# Fitting a helical minibinder to a DUF1569 protein

The target is a DUF1569 domain-containing protein from Flavobacteriaceae, possibly represented here by a single domain.

Target sequence: MSNKQLDLINQQLVKIENHIPQINLIKTKASKASIGWHLDHSLKVFNAVCTATIQSNPKDYKWALNFWRTLLFKLNYIPRGKAKAPKYVLPPENIKENDIRNQLKTAKSNLSALQNLPKTSFFKHFIFGKLNKKQTLRFLRMHTHHHLKIIAKIE

Starting design: SLQEEFLRLYRQLSAAKARLEASGGGDEEASRELRRLFREFDRLFAEYVREVKARRGSSDDDDDFFL

Predicted starting complex, target first:
Amino acid sequence: MSNKQLDLINQQLVKIENHIPQINLIKTKASKASIGWHLDHSLKVFNAVCTATIQSNPKDYKWALNFWRTLLFKLNYIPRGKAKAPKYVLPPENIKENDIRNQLKTAKSNLSALQNLPKTSFFKHFIFGKLNKKQTLRFLRMHTHHHLKIIAKIE
Amino acid sequence: SLQEEFLRLYRQLSAAKARLEASGGGDEEASRELRRLFREFDRLFAEYVREVKARRGSSDDDDDFFL
Repeated sequence: MSNKQLDLINQQLVKIENHIPQINLIKTKASKASIGWHLDHSLKVFNAVCTATIQSNPKDYKWALNFWRTLLFKLNYIPRGKAKAPKYVLPPENIKENDIRNQLKTAKSNLSALQNLPKTSFFKHFIFGKLNKKQTLRFLRMHTHHHLKIIAKIE
Repeated sequence: SLQEEFLRLYRQLSAAKARLEASGGGDEEASRELRRLFREFDRLFAEYVREVKARRGSSDDDDDFFL
């Protein structure tokens, strides 16, 4: 199961790389943000989540029932909307191709590091609560898929 | 309550998805219903997230992150 999520995530990182030449493309019917925005945001989220999981103390993990995690994971869905992301995952006004490529290199390294973590390494999401290693991998796949789906409507 | 609204939406979404899958993707009514239901879900969820962020303040120091 975890190998399946890892395979899917690796395929998503290839898709991110393949869209880098389209960094400035925008189609307002599909999104108010450019392809570059979605690429940069997806990688910032990816790397921030990986960093938090790597830095967690696995002994602090405590499973808890979470309504939103249960609901949205069962739907396999990340809502589209106007809710703002935290500042540290917001793309800059001028999104540069090289910055995306560097974040992609970091994401590949982080994904490799994530695989070696204890099962109860975790990331704390303000909606979903604490996500253990397996749930974190599923979240990364769902979130990346969400933005790649928007990018596909732009291109 | 808000949770009750989302559980109702979840049931309706699940039913429409099952109809669409059973039809091999050809059920136009189920497809339209899914789009309407996801738009409503997105709207309500955005309102909920704004309320949660307002209760925690504007600082990222108090949050993990919304994604």

The binder has 67 residues, forming two helices and a tail. Its first helix lays Phe6, Leu7, Tyr10 and Leu13 along a target helix bearing Phe67, Trp68, Leu71 and Leu75. From the second, Phe41 and Phe45 reach target Leu72 and Pro79, while Asp42 hydrogen-bonds to target Tyr77 and the backbone of target Arg80. The acidic tail ends in hydrophobic residues that rest on further target loops and helices.

All structures and binding changes described here come from computation, with none measured in the laboratory. Each candidate is made from the current lead, initially the starting design, and compared with it.

## 1. Positions 6, 66 and 67

The first candidate has glutamine in place of Phe6, tyrosine in place of Phe66 and glutamate in place of Leu67. Predicted binding is much weaker, and no reliable pose emerges. In the lead, binder Phe6 lies against target Phe67, Trp68 and Leu71, a greasy patch that a polar amide probably covers poorly. The tail edits may also contribute.

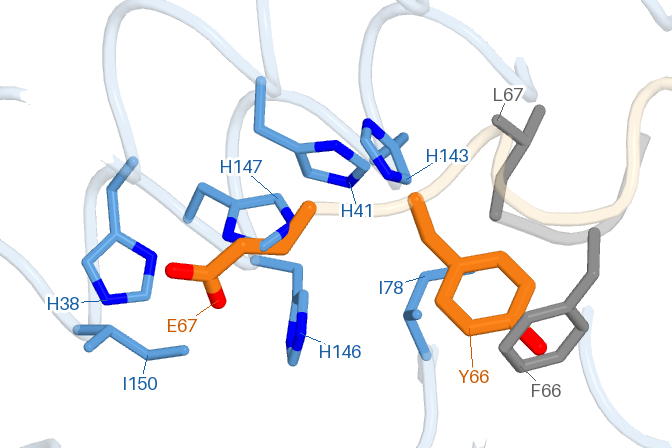
Binder edits Phe66 to tyrosine and Leu67 to glutamate, overlaid on the lead's pose near target Ile78, His143 and His147, with old side chains gray, new ones orange and target residues blue. Throughout, dashed lines are the polar contacts of just the one model drawn; the text follows the consensus of the predictions, so the two can differ.

## 2. Positions 13, 38 and 53

With lysine in place of Leu13, methionine in place of Phe38 and histidine in place of Lys53, computed binding drops sharply. The binder's placement becomes uncertain. Three contacts are at stake: Leu13 on target Leu75, Phe38 on target Tyr77, and a hydrogen bond from Lys53 to the backbone of target Lys84. Putting a charge beside the target leucine is one plausible cost.

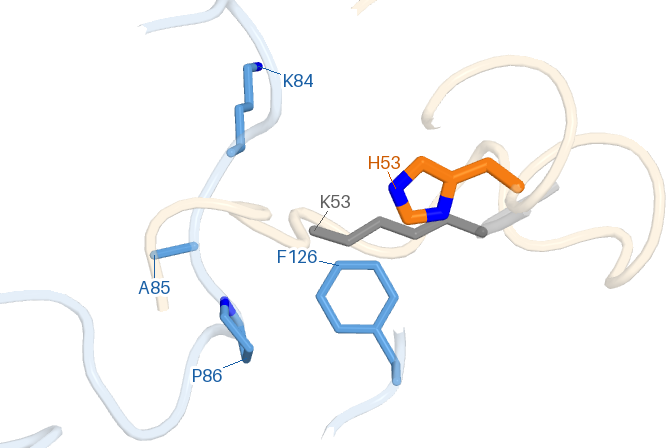
Histidine in place of binder Lys53, with target Lys84, Pro86 and Phe126.

## 3. Positions 7, 66 and 67

Alanine in place of Leu7, leucine in place of Phe66 and valine in place of Leu67 are together computed to be unfavorable. Alanine appears too short to keep the contact with target Phe67. The tail rearranges, with Leu66 meeting target Ile78, His125 and Phe128, and the Val67 backbone bonding to target His41 and His147. Meanwhile, binder Val52 leaves target Phe126. The new tail contacts evidently do not make up for the losses.

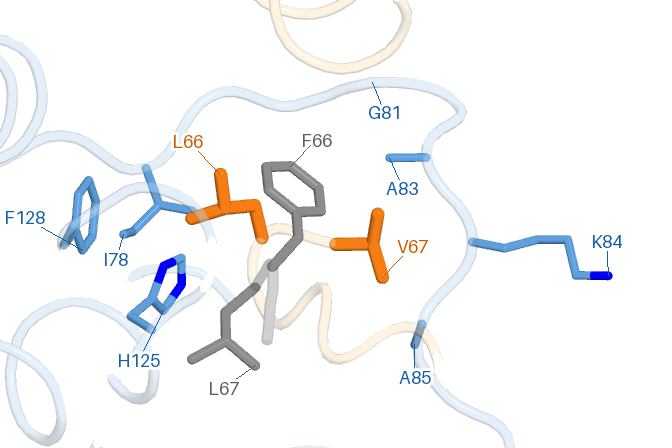
Binder Leu66 and Val67, with the earlier binder overlaid on the new pose, near target Ile78, Ala83, His125 and Phe128.

## 4. Positions 45 and 48

This candidate carries alanine in place of Phe45 and isoleucine in place of Tyr48. Predicted binding is about the same. Of the phenylalanine's partners, target Trp68, Leu72, Pro79 and Ile127, alanine retains only the proline. Ile48 cannot hydrogen-bond to target Trp68, but touches both it and Ile127, and binder Leu2 and Gln3 also reach that tryptophan. Neighbors may thus compensate for the missing ring. The lead is unchanged.

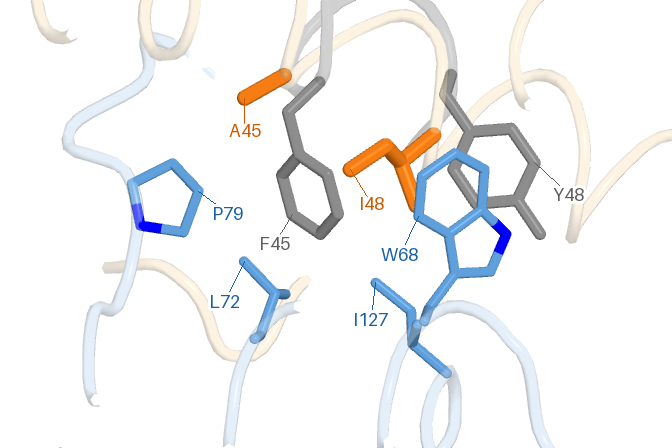
Alanine at binder position 45 and isoleucine at 48, with target Trp68, Leu72, Pro79 and Ile127.

## 5. Positions 13 and 38

Given tyrosine in place of both Leu13 and Phe38, the binder has weaker predicted binding. The new rings keep the old partners, target Leu75 and Tyr77 respectively. Nearby, however, binder Lys17 loses its bond to the backbone of target Leu75, Tyr10 leaves target Lys74, and Phe41 leaves target Leu71. The added bulk may disturb the fit around it.

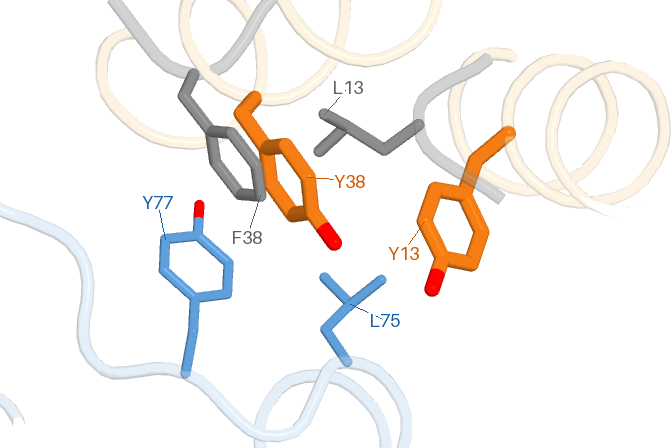
Tyrosines at binder positions 13 and 38, beside target Leu75 and Tyr77.

## 6. Positions 48, 62 and 64

Phenylalanine in place of Tyr48, glutamate in place of Asp62 and phenylalanine in place of Asp64 leave computed binding essentially level. Phe48 gives up the hydrogen bond to target Trp68 but rests against it and Ile127, again suggesting that the hydroxyl is dispensable. Binder position 62 has no lasting contact either way, and 64 trades target Lys124 and His125 for Pro86 and Phe126. These edits are not retained.

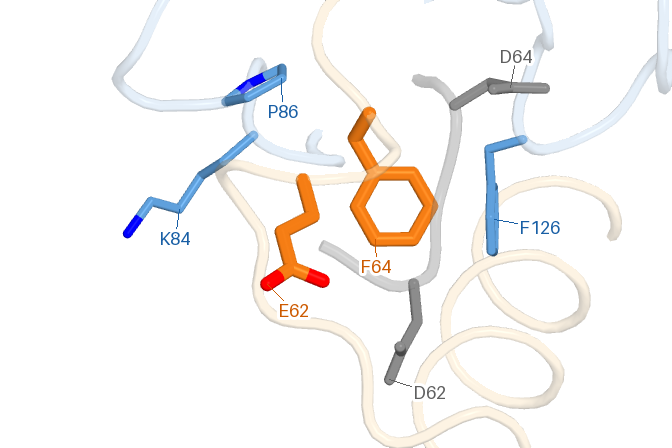
Binder Glu62 and Phe64, with the earlier binder overlaid on the new pose, near target Lys84, Pro86 and Phe126.

## 7. Positions 60, 64 and 65

Next come proline in place of Asp60, lysine in place of Asp64 and tyrosine in place of Phe65. Predicted binding hardly moves. Pro60 stays clear of the target, Lys64 meets target Tyr88, and Tyr65 preserves most of the old ring's contacts, including the backbone bond to target His125. The tail seems to tolerate even a charge reversal, and the lead stands.

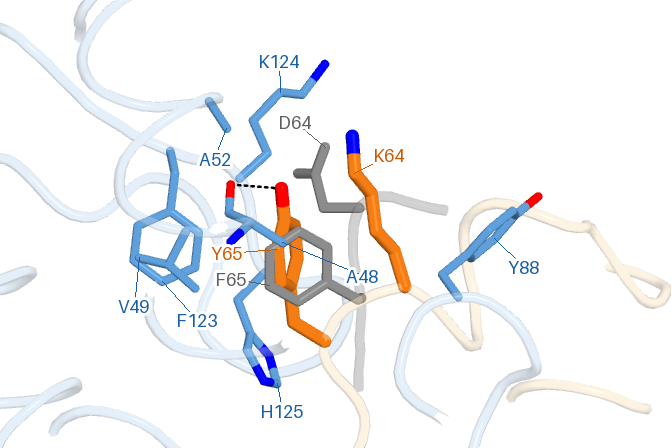
Binder Lys64 and Tyr65, with target Val49, Tyr88, Phe123 and His125.

## 8. Positions 17, 48 and 56

With arginine in place of Lys17, phenylalanine in place of Tyr48 and histidine in place of Arg56, predicted binding is stronger. Arg17 maintains the hydrogen bond to the backbone of target Leu75, a role suited to its long reach and multiple donors. Phe48 lies against target Trp68 and Ile127, and binder Phe41 gains target Tyr77. His56, by contrast, loses touch with target Phe126.

Phe48 also appeared in the neutral candidate 6, and the contacts do not single out a cause for the gain. All three edits pass into the new lead.

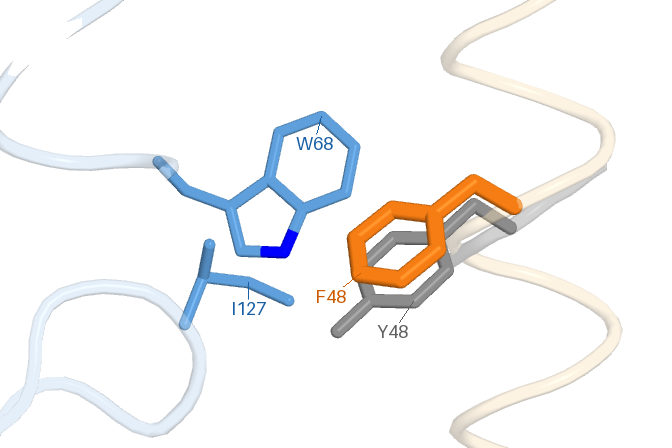
Phenylalanine in place of binder Tyr48, with target Trp68 and Ile127.

## 9. Positions 3 and 67

Arginine in place of Gln3 and asparagine in place of Leu67 make no appreciable difference to computed binding. Arg3 leans on target Phe67 as the glutamine did. Asn67 exchanges a nonpolar contact with target Pro79 for hydrogen bonds to target His41, His147 and the Ala83 backbone. Such bonds at an exposed chain end may do little more than replace bonds to water. Neither edit is adopted here.

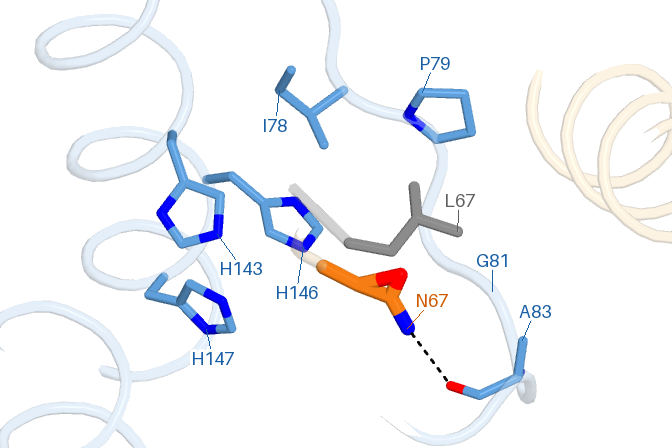
Asparagine in place of binder Leu67, near target Pro79, Ala83 and His147.

## 10. Positions 13 and 17

Serine in place of Leu13, paired with tyrosine in place of Arg17, is computed to be highly unfavorable. The model finds no dependable arrangement. Both original residues engage target Leu75, one through its side chain and the other through its backbone. A small polar residue and a rigid ring probably cannot reproduce that grip.

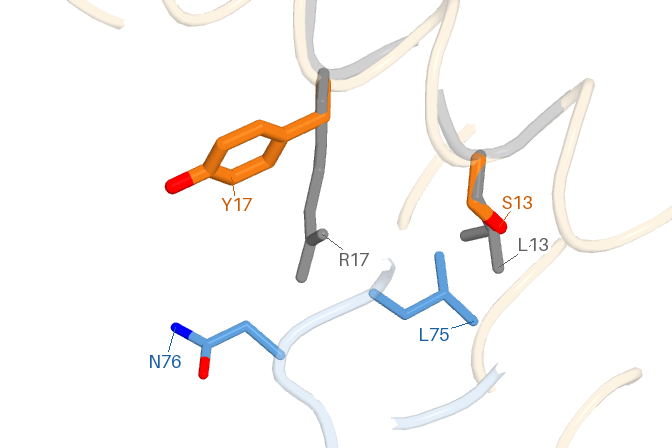
Binder Ser13 and Tyr17, overlaid on the lead's pose beside target Leu75 and Asn76.

## 11. Positions 64 and 67

When the binder has arginine in place of Asp64 and asparagine in place of Leu67, predicted binding holds steady. Arg64 touches target Phe126 but brings its positive charge close to target Lys124, effects that may offset each other. Asn67 now only grazes the target, suggesting that its bonds in candidate 9 are easily lost. The current lead remains.

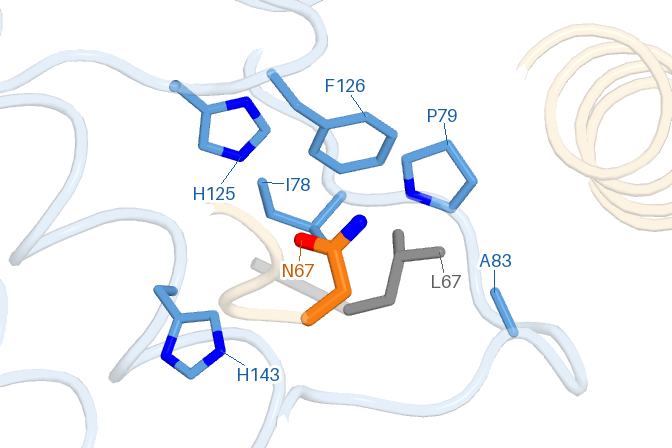
Asparagine at binder position 67, with target Pro79, Ala83 and His143.

## 12. Positions 7, 41 and 65

This candidate combines valine in place of Leu7, lysine in place of Phe41 and leucine in place of Phe65. Computed binding goes down steeply, leaving no trustworthy pose. In the lead, binder Phe41 sits among target Leu71, Leu72, Leu75, Tyr77 and Pro79. Burying a charge there is likely to be costly, although the other edits also alter hydrophobic contacts.

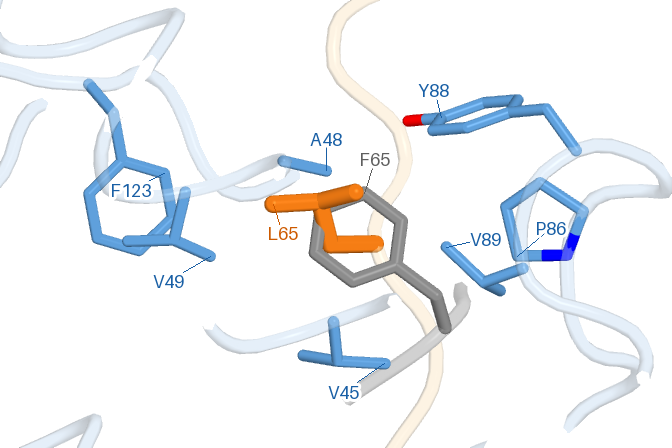
Leucine in place of binder Phe65, with target Val45, Pro86 and Val89.

## 13. Positions 63 and 65

With glutamine in place of Asp63 and leucine in place of Phe65, predicted binding is comparable to that of the lead, which is kept. Gln63 merely brushes the target. Leu65 settles on target Phe126 and Ile127, away from the phenylalanine's site at target Val45, Pro86 and Val89. Its acceptance here points to positions 7 and 41 as the likelier sources of the loss in candidate 12.

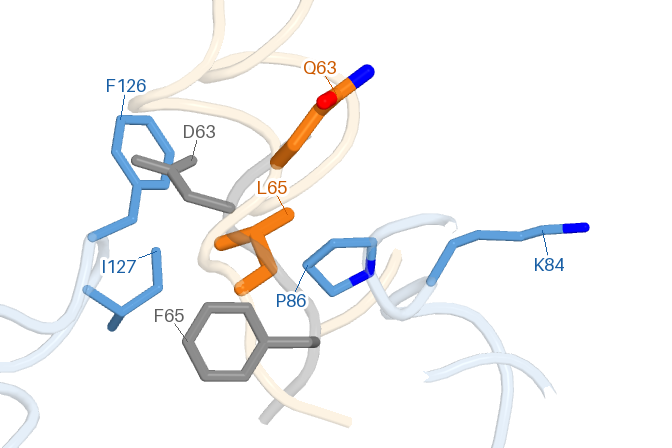
Binder Gln63 and Leu65, with the earlier binder overlaid on the new pose, near target Pro86, Phe126 and Ile127.

## 14. Positions 41 and 42

Valine in place of Phe41 and glutamate in place of Asp42 make predicted binding far weaker. The pose shifts, and Val41 reaches only Leu71 of the target's hydrophobic cluster. Glu42 still bonds to target Tyr77 but loses Pro79 and the Arg80 backbone. Both edits preserve chemical class, so size and shape appear to matter here, though their separate costs are unknown.

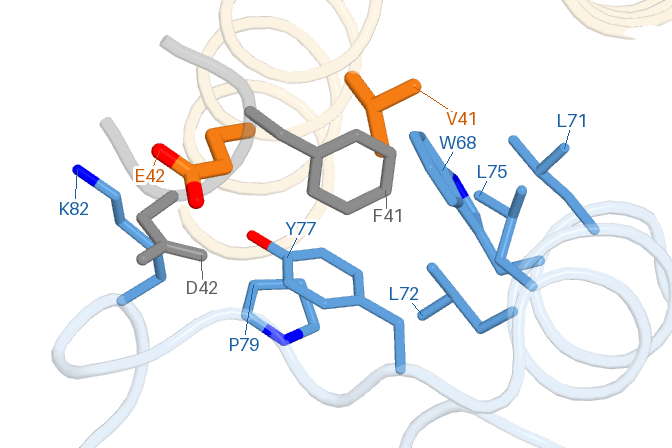
Binder Val41 and Glu42, with target Leu71, Leu75, Tyr77 and Pro79.

## 15. Positions 45, 50 and 63

Here the edits are aspartate in place of Phe45, lysine in place of Arg50 and glutamate in place of Asp63. Computed binding falls a long way, and the pose is unresolved. Binder positions 50 and 63 have little or no target contact in the lead, so suspicion rests on Asp45. Alanine was accepted there in candidate 4, which suggests that the trouble is a carboxylate facing target Trp68, Leu72 and Pro79, more than the absence of a ring.

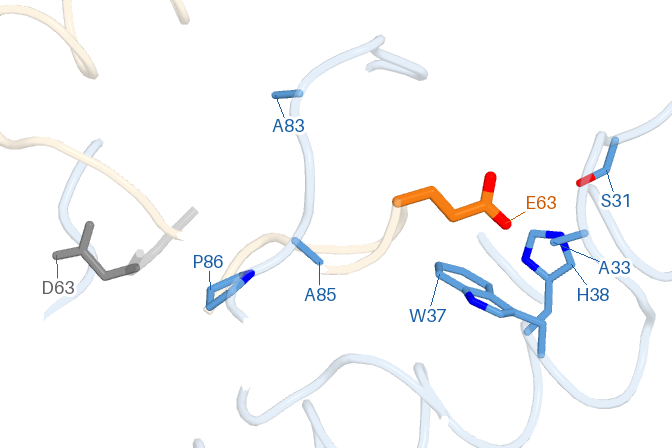
Glutamate in place of binder Asp63, overlaid on the lead's pose near target Ala83, Ala85 and Pro86.

## 16. Positions 3 and 45

With arginine in place of Gln3 and tryptophan in place of Phe45, computed binding goes up. The pose adjusts, and the broader ring keeps target Trp68, Leu72 and Pro79 while adding Ile127 and Phe128. Arg3 now spans target Phe67 and Trp68, although binder Phe6 loses the former. Since Arg3 brought no gain in candidate 9, Trp45 is the likelier contributor, but it is not tested alone. Both edits enter the lead.

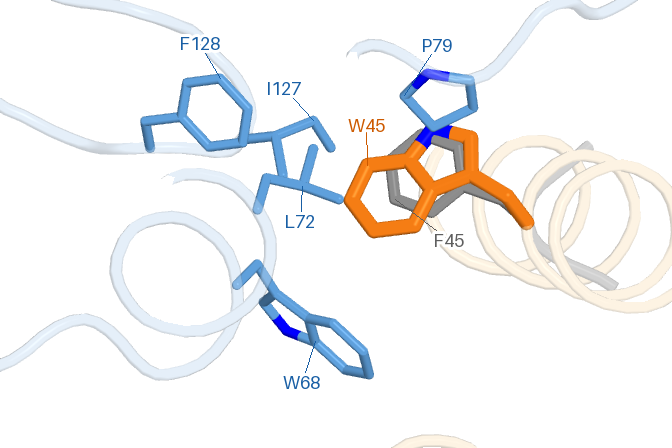
Tryptophan in place of binder Phe45, with target Trp68, Leu72, Pro79, Ile127 and Phe128.

## 17. Positions 7 and 48

Valine in place of Leu7 and tryptophan in place of Phe48 are computed to be unfavorable. Val7 still touches target Phe67, but Trp48 keeps only target Trp68 and loses Ile127. Binder Arg3 also slips off target Trp68. A second large ring beside binder Trp45 may fit awkwardly, or the shorter valine may give less support.

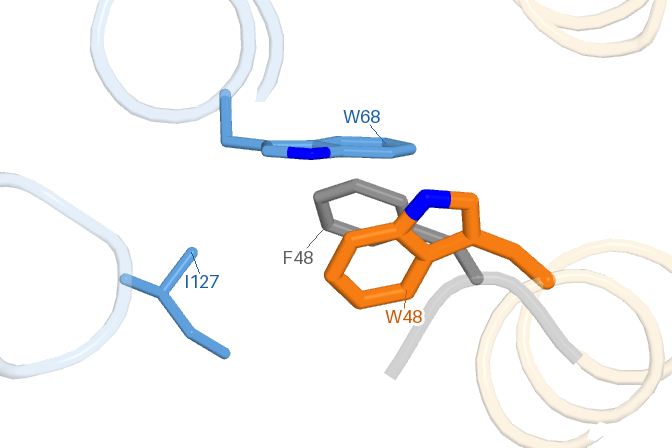
Tryptophan in place of binder Phe48, with target Trp68 and Ile127.

## What the target asks of a binder

Candidate 16 is the best design overall, with a confidently modelled interface and much stronger predicted binding than the start. It carries Arg3, Arg17, Trp45, Phe48 and His56.

Final design: SLREEFLRLYRQLSAARARLEASGGGDEEASRELRRLFREFDRLWAEFVREVKARHGSSDDDDDFFL

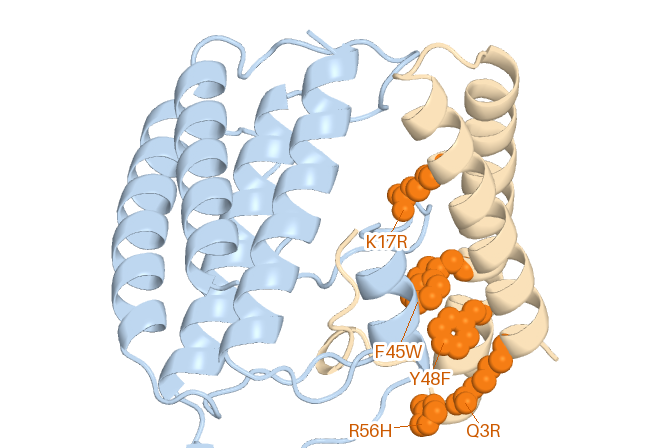
The final complex, with the target pale blue, the binder pale orange and side chains that differ from the start as orange spheres.

The predictions favor a well-fitted hydrophobic face over target Phe67, Trp68, Leu71, Leu72 and Leu75. On the binder's first helix, that means keeping aromatic Phe6 and Tyr10 and the leucines at 7 and 13. On the second, it means phenylalanines at 38, 41 and 48, and a tryptophan at 45 that extends to target Ile127 and Phe128. At the edges, they favor arginine at 17 and the short aspartate at 42, both bonding to target backbone.

Changes to avoid include charged or polar residues at binder positions 6, 13, 41 and 45, smaller side chains at 7 and 41, and extra bulk at 13, 38 and 48. These preferences are inferred from combined edits. The tail accepts varied chemistry without a predicted gain, though both candidates that replace Phe66 fare worse. The most promising place to work is the fit of the two helices against the target's hydrophobic patch.